The target is nuclear telomere cap complex subunit Ten1 from Pseudomonas, possibly a single domain of it.

Target sequence: MTATRRNYIRTEPPALLTDPLTITLDDHKLEGLNAYRQARHTWLSCEGSHDEKARLHALMVENANALMGFIGAAVQIALGEPDDYAPAEAE

Starting minibinder sequence: SPPPLTRAEDMRQVDAELLQALNRLNDRLNAEEGGGEPKDIPTPVEVTITVKDNRVFAVARKQ

The two are predicted to dock like this:
Amino acid sequence: MTATRRNYIRTEPPALLTDPLTITLDDHKLEGLNAYRQARHTWLSCEGSHDEKARLHALMVENANALMGFIGAAVQIALGEPDDYAPAEAE
Amino acid sequence: SPPPLTRAEDMRQVDAELLQALNRLNDRLNAEEGGGEPKDIPTPVEVTITVKDNRVFAVARKQ
Repeated sequence: MTATRRNYIRTEPPALLTDPLTITLDDHKLEGLNAYRQARHTWLSCEGSHDEKARLHALMVENANALMGFIGAAVQIALGEPDDYAPAEAE
Repeated sequence: SPPPLTRAEDMRQVDAELLQALNRLNDRLNAEEGGGEPKDIPTPVEVTITVKDNRVFAVARKQ
């Protein structure tokens, strides 16, 4: 797809939090947390081969990454982070 | 002097602290449950993120 490119517009370093930020994990995010809890337990409790432990670790990491994706989006919004690129009409 | 951290670098630090905070909560709940297979957390979990001295700290607790 040949779309108009948007220019990177962030020229200032982002602000750091000055007050505590609270994020609530409910509904789908809570389901992701509970899936992560189970995957982590399965990995930590495994007494199998090195290859089996490595496989379970990778599955735990996949669940952690999914959970962090849910939370990271919420944190990004709470920090007021805009789209990093200018609208296409500027080109 | 070193350059200021970007928003992306701040977000990576936040992710690491969040995971550690959630792991501390998970370990505490597993201990309370007797160390067996974890039960689903039935209530929302609140995560509080604080930045101090250019470092991120996170704490998680269930409602």

All structures here are computed, and every effect on binding is an estimate that no experiment has tested.

The first step puts proline in place of the binder's Lys39, and predicted affinity falls sharply. This loop position keeps its backbone hydrogen bond to target Arg37, although the binder's neighboring Pro38 loses contact with target Gln38. Proline may restrict the loop's shape, but the contacts explain little of so large a drop. The starting design remains the parent, the best design so far and the basis for the next substitution.

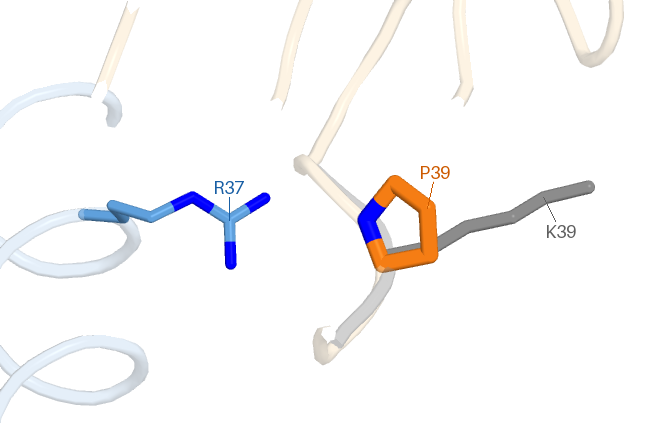
Proline in place of Lys39 near target Arg37, with the old side chain gray, the new one orange and the target blue. Throughout, dashed lines are the polar contacts of just the one model drawn; the text counts only contacts that most of the models share.

With alanine in place of Val47, the design ranks far lower. In the parent, this valine sits in the binder's first strand, pairs backbone to backbone with target Ile23 and rests against target Leu25. The variant cannot be placed reliably on the target, perhaps because a methyl group is too small to support the paired strands.

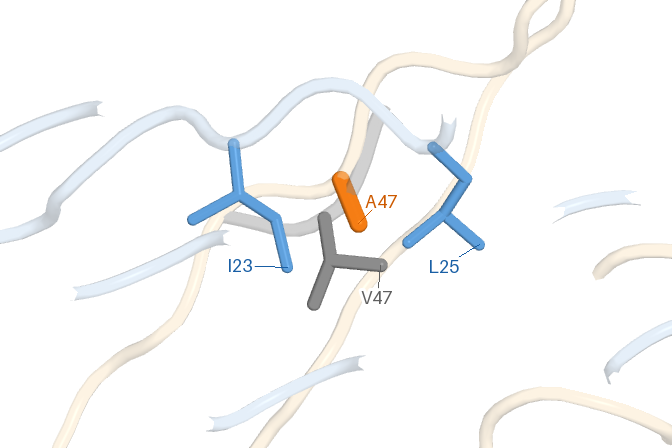
Alanine in place of Val47, with target Ile23 and Leu25.

Methionine in place of Asp27, together with alanine in place of Pro38, is predicted to impair binding severely. Asp27, in the binder's first helix, forms a salt bridge with target Arg40, while the loop proline lies against target Arg37, Gln38 and His41. The variant has no dependable binding mode, and this step cannot separate the two effects.

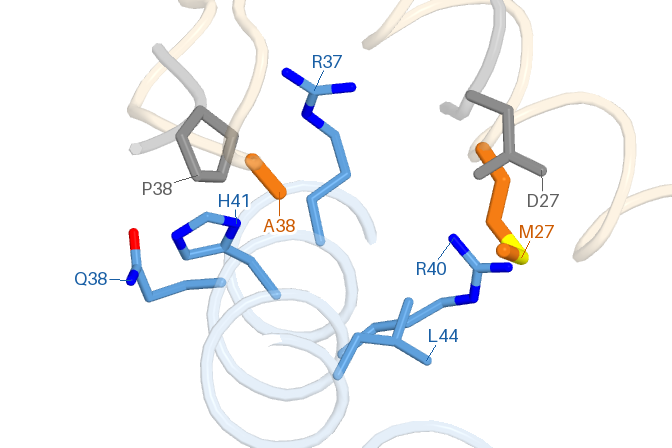
Methionine in place of Asp27 and alanine in place of Pro38, overlaid on the parent's pose, with target Arg37, Gln38, Arg40 and His41.

Leucine in place of Asp10 is predicted to improve binding. The aspartate, in the first helix, only grazes target Pro14 and Leu16, whereas leucine settles against target Leu16 and Leu79. A hydrocarbon side chain probably suits this nonpolar patch better than a charge does. Binder Arg7 and Met11 also gain contacts with target Gln76. This variant becomes the parent.

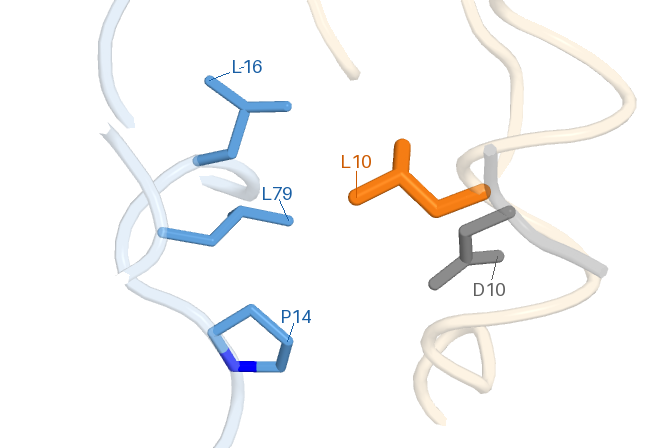
Leucine in place of Asp10, with target Pro14, Leu16 and Leu79.

The next step combines arginine in place of Leu18 with alanine in place of Lys39, and predicted affinity falls steeply. The parent's helical Leu18 touches target Met68 and Ile71, and its Lys39 backbone bonds to target Arg37. The variant's placement is uncertain. A long, charged side chain may fit that nonpolar surface poorly, but the loop substitution could also be responsible.

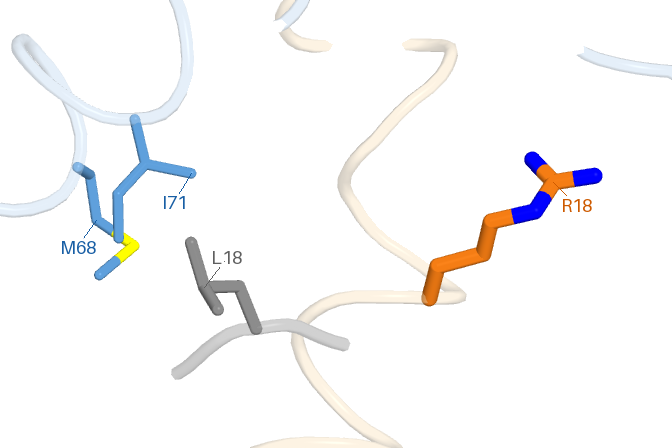
Arginine in place of Leu18, overlaid on the parent's pose, with target Met68 and Ile71.

Serine in place of Glu46 leaves the ranking about the same. The glutamate, on the binder's strand, leans on target Thr22, while the shorter serine merely brushes target Thr22, Ile23 and Thr24. That side-chain contact appears to contribute little, and the parent is kept.

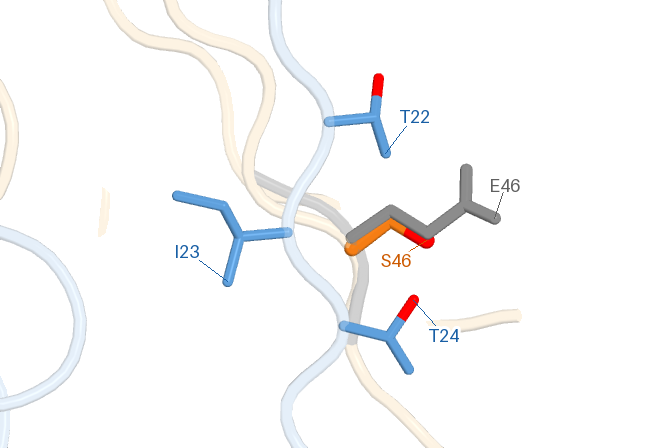
Serine in place of Glu46, with target Thr22, Ile23 and Thr24.

With asparagine in place of Glu46, predicted affinity again holds steady. Asparagine retains the contact with target Thr22 and adds a hydrogen bond to target Thr24. The new bond may only replace one made with water, and the substitution is not carried forward.

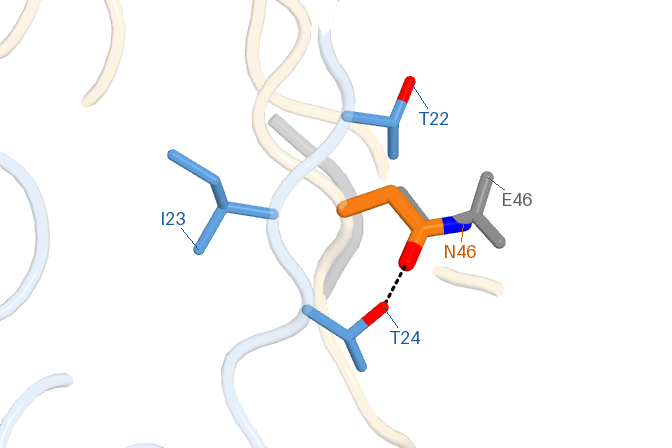
Asparagine in place of Glu46, with target Thr22, Ile23 and Thr24.

Glutamine in place of Val45 and tryptophan in place of Glu46 are together predicted to diminish binding greatly. The parent's Val45 pairs with the backbone of target Leu25 and touches target Leu33, while its Glu46 meets target Thr22. No reliable complex emerges for the variant. A polar amide at a nonpolar site could disturb the strand, as could the bulky ring next to it.

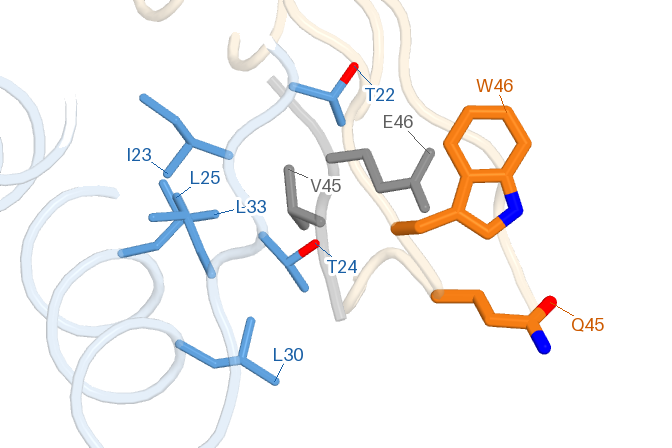
Glutamine in place of Val45 and tryptophan in place of Glu46, overlaid on the parent's pose, with target Thr22, Leu25 and Leu33.

Serine in place of Leu18 ranks higher. Leucine reaches target Met68 and Ile71, and serine keeps only Ile71 in this model. Elsewhere, binder Asp15 gains contact with target Met68 and binder Leu22 with target Leu25, while binder Arg7 trades target Gln76 and Leu79 for Tyr8. A smaller side chain may let the helix sit more comfortably. Ser18 joins Leu10 in the new parent.

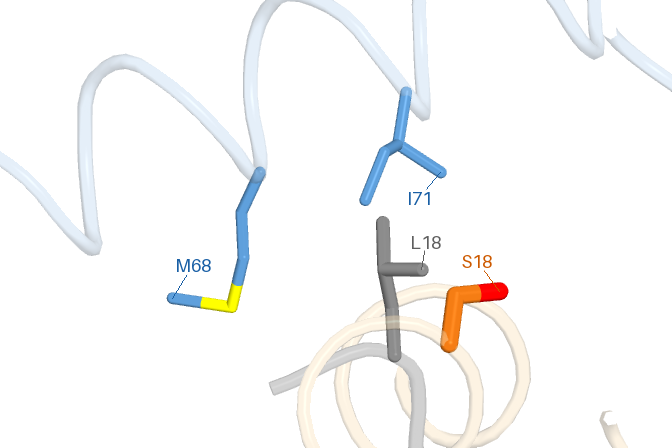
Serine in place of Leu18, with target Met68 and Ile71.

Alanine in place of Arg12 is predicted to impair binding substantially. Neither residue makes a lasting target contact from this helix position, so direct contacts do not explain the result. The effect may be indirect, since packing shifts elsewhere, including a lost contact between binder Leu22 and target Leu25. The parent keeps Arg12.

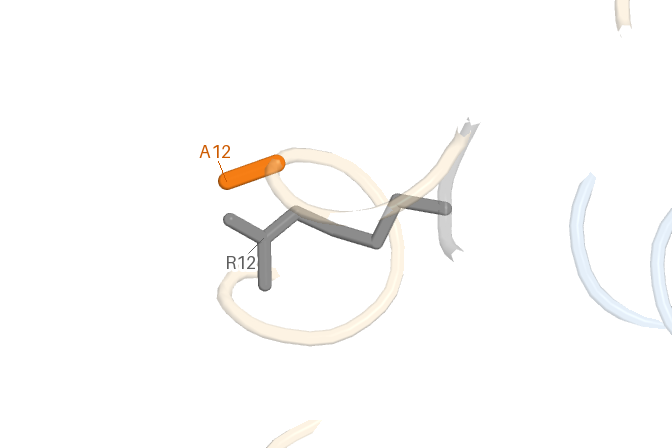
Alanine in place of Arg12, with the parent overlaid on the new pose and no target residue close enough to draw.

When threonine stands in place of Ile49, predicted affinity falls a long way. The parent's isoleucine pairs with the backbone of target Leu21 and touches target Leu16, but the variant has no trustworthy pose. Both side chains are beta-branched and suit a strand, so reduced nonpolar bulk or the added hydroxyl is the likelier cause.

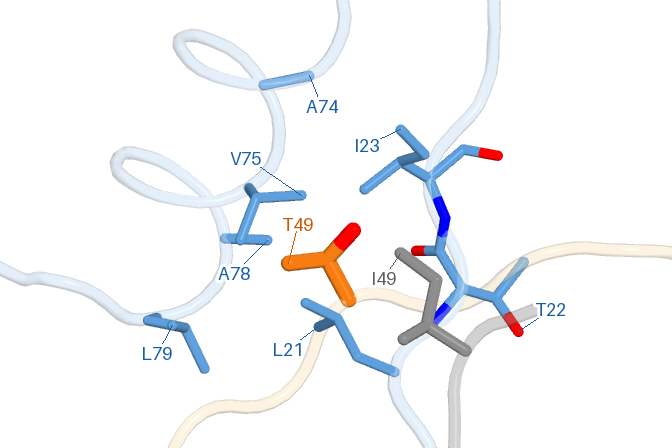
Threonine in place of Ile49, overlaid on the parent's pose, with target residues including Leu21, Ile23, Val75 and Leu79.

A variant with alanine in place of Val14 and isoleucine in place of Lys39 ranks far lower. In the parent, helical Val14 lightly touches target Leu16 and Val75, and binder Lys39 makes its backbone bond to target Arg37. The new complex is too uncertain to interpret. Either lost helix packing or an altered loop could be at fault.

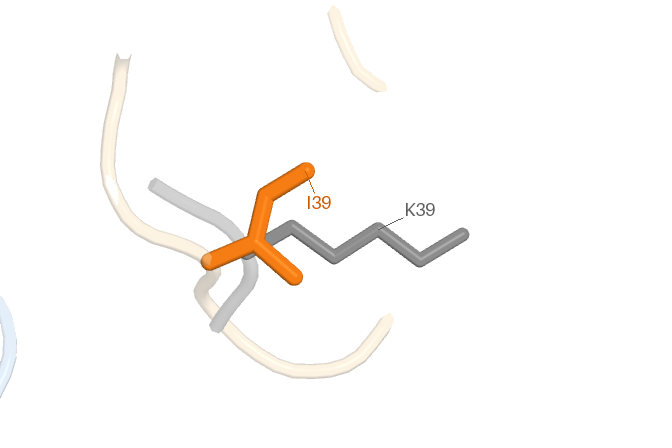
Isoleucine in place of Lys39, with no target residue close enough to draw.

Lysine in place of Asp15, paired with tyrosine in place of Asn30, is predicted to boost binding. Both lie in the first helix. Lysine rests on target Met68 as aspartate does, and tyrosine reaches target His41 where asparagine has no stable partner. Binder Arg7 also shifts to target Leu79 and the backbone of Gly80. This step alone credits neither substitution, and both enter the parent.

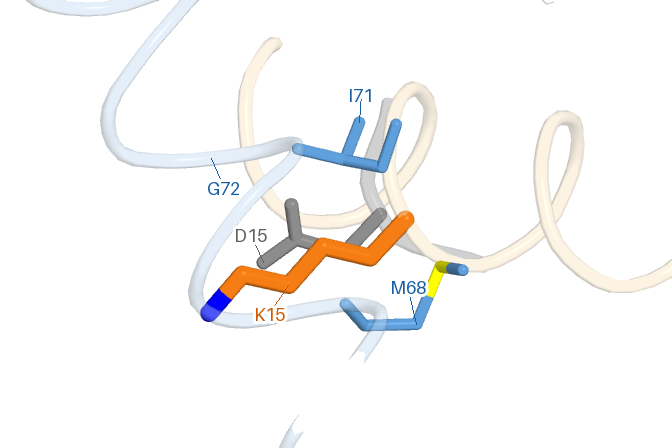
Lysine in place of Asp15, with target Met68, Ile71 and Gly72.

Alanine in place of Asp27 makes little difference to predicted affinity. The salt bridge to target Arg40 disappears, as does binder Asn23's hydrogen bond to that arginine, so both seem dispensable here. The earlier fall with binder Met27 and Ala38 therefore more likely reflects the lost proline or the methionine itself. The parent retains Asp27.

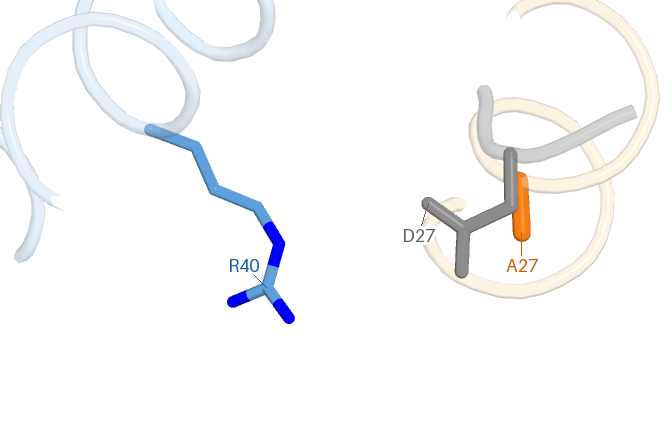
Alanine in place of Asp27, with target Arg40.

With asparagine in place of Tyr30, the design ranks about level with the parent. The reversal removes the contact with target His41 at no evident cost. This points to binder Lys15 as the main source of the paired gain, although its contacts do not show why. Tyr30 stays in the parent.

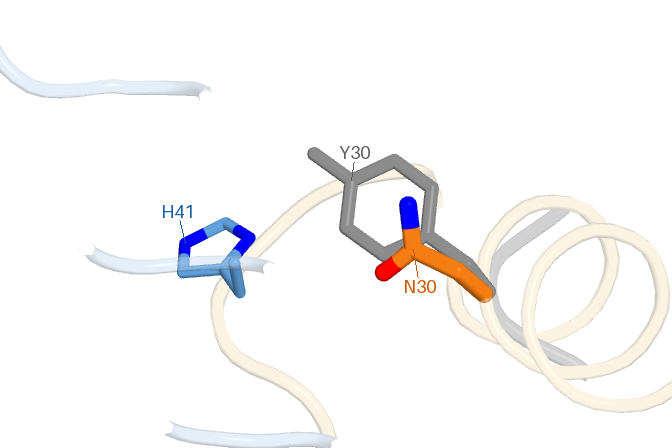
Asparagine in place of Tyr30, with target His41.

Methionine in place of Glu46 and isoleucine in place of Val47 leave predicted binding essentially unchanged. Methionine touches target Thr24 as well as Thr22, and isoleucine preserves valine's backbone pairing with target Ile23 and its contact with target Ile71. The strand seems to accept the extra nonpolar surface without benefit, so neither is adopted.

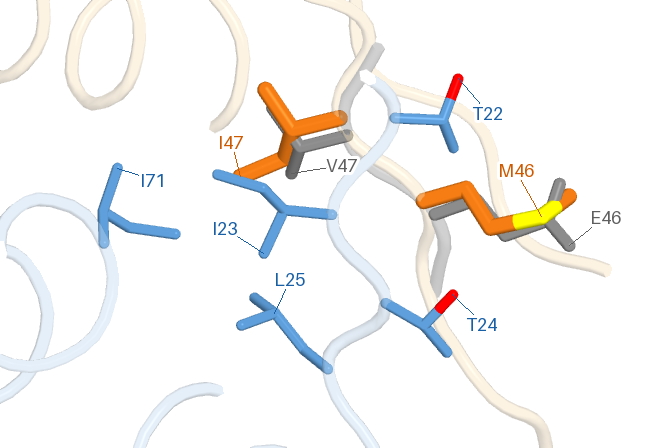
Methionine in place of Glu46 and isoleucine in place of Val47, with target Thr22, Ile23, Thr24, Leu25 and Ile71.

The best design overall carries Leu10, Lys15, Ser18 and Tyr30. It ranks far higher than the start, and its interface is predicted with confidence.

Final sequence: SPPPLTRAELMRQVKAESLQALNRLNDRLYAEEGGGEPKDIPTPVEVTITVKDNRVFAVARKQ

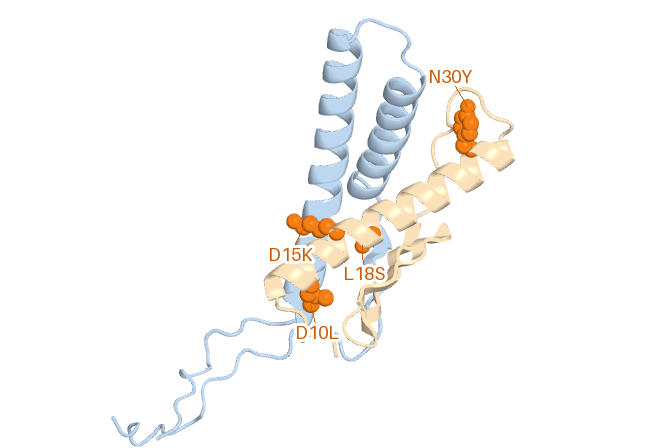
The final complex, with the target pale blue, the binder pale orange and side chains that differ from the start as orange spheres.

The predictions favor a binder that engages this target through a strand, a helix and a loop. Binder Val45, Val47 and Ile49 pair with the backbones of target Leu25, Ile23 and Leu21, and branched nonpolar side chains appear to suit them. Binder position 46 is more permissive, accepting glutamate, serine or asparagine.

On the binder's helix, the models prefer nonpolar leucine at position 10 against target Leu79, small serine at 18 and probably lysine at 15, both beside target Met68 in the final complex. Binder Met11, Leu19 and Leu22 add nonpolar packing, while binder Asn26 and Glu33 make polar contacts with target Arg37, though none of these is varied. The binder's Asp27 salt bridge and Tyr30 contact each look optional.

In the binder's loop, Pro38 and Lys39 are best retained, although only proline at 39 is tested alone. The predictions also argue against shrinking binder Val47, making binder Ile49 smaller and more polar, or trimming binder Arg12 simply because it lacks a target contact.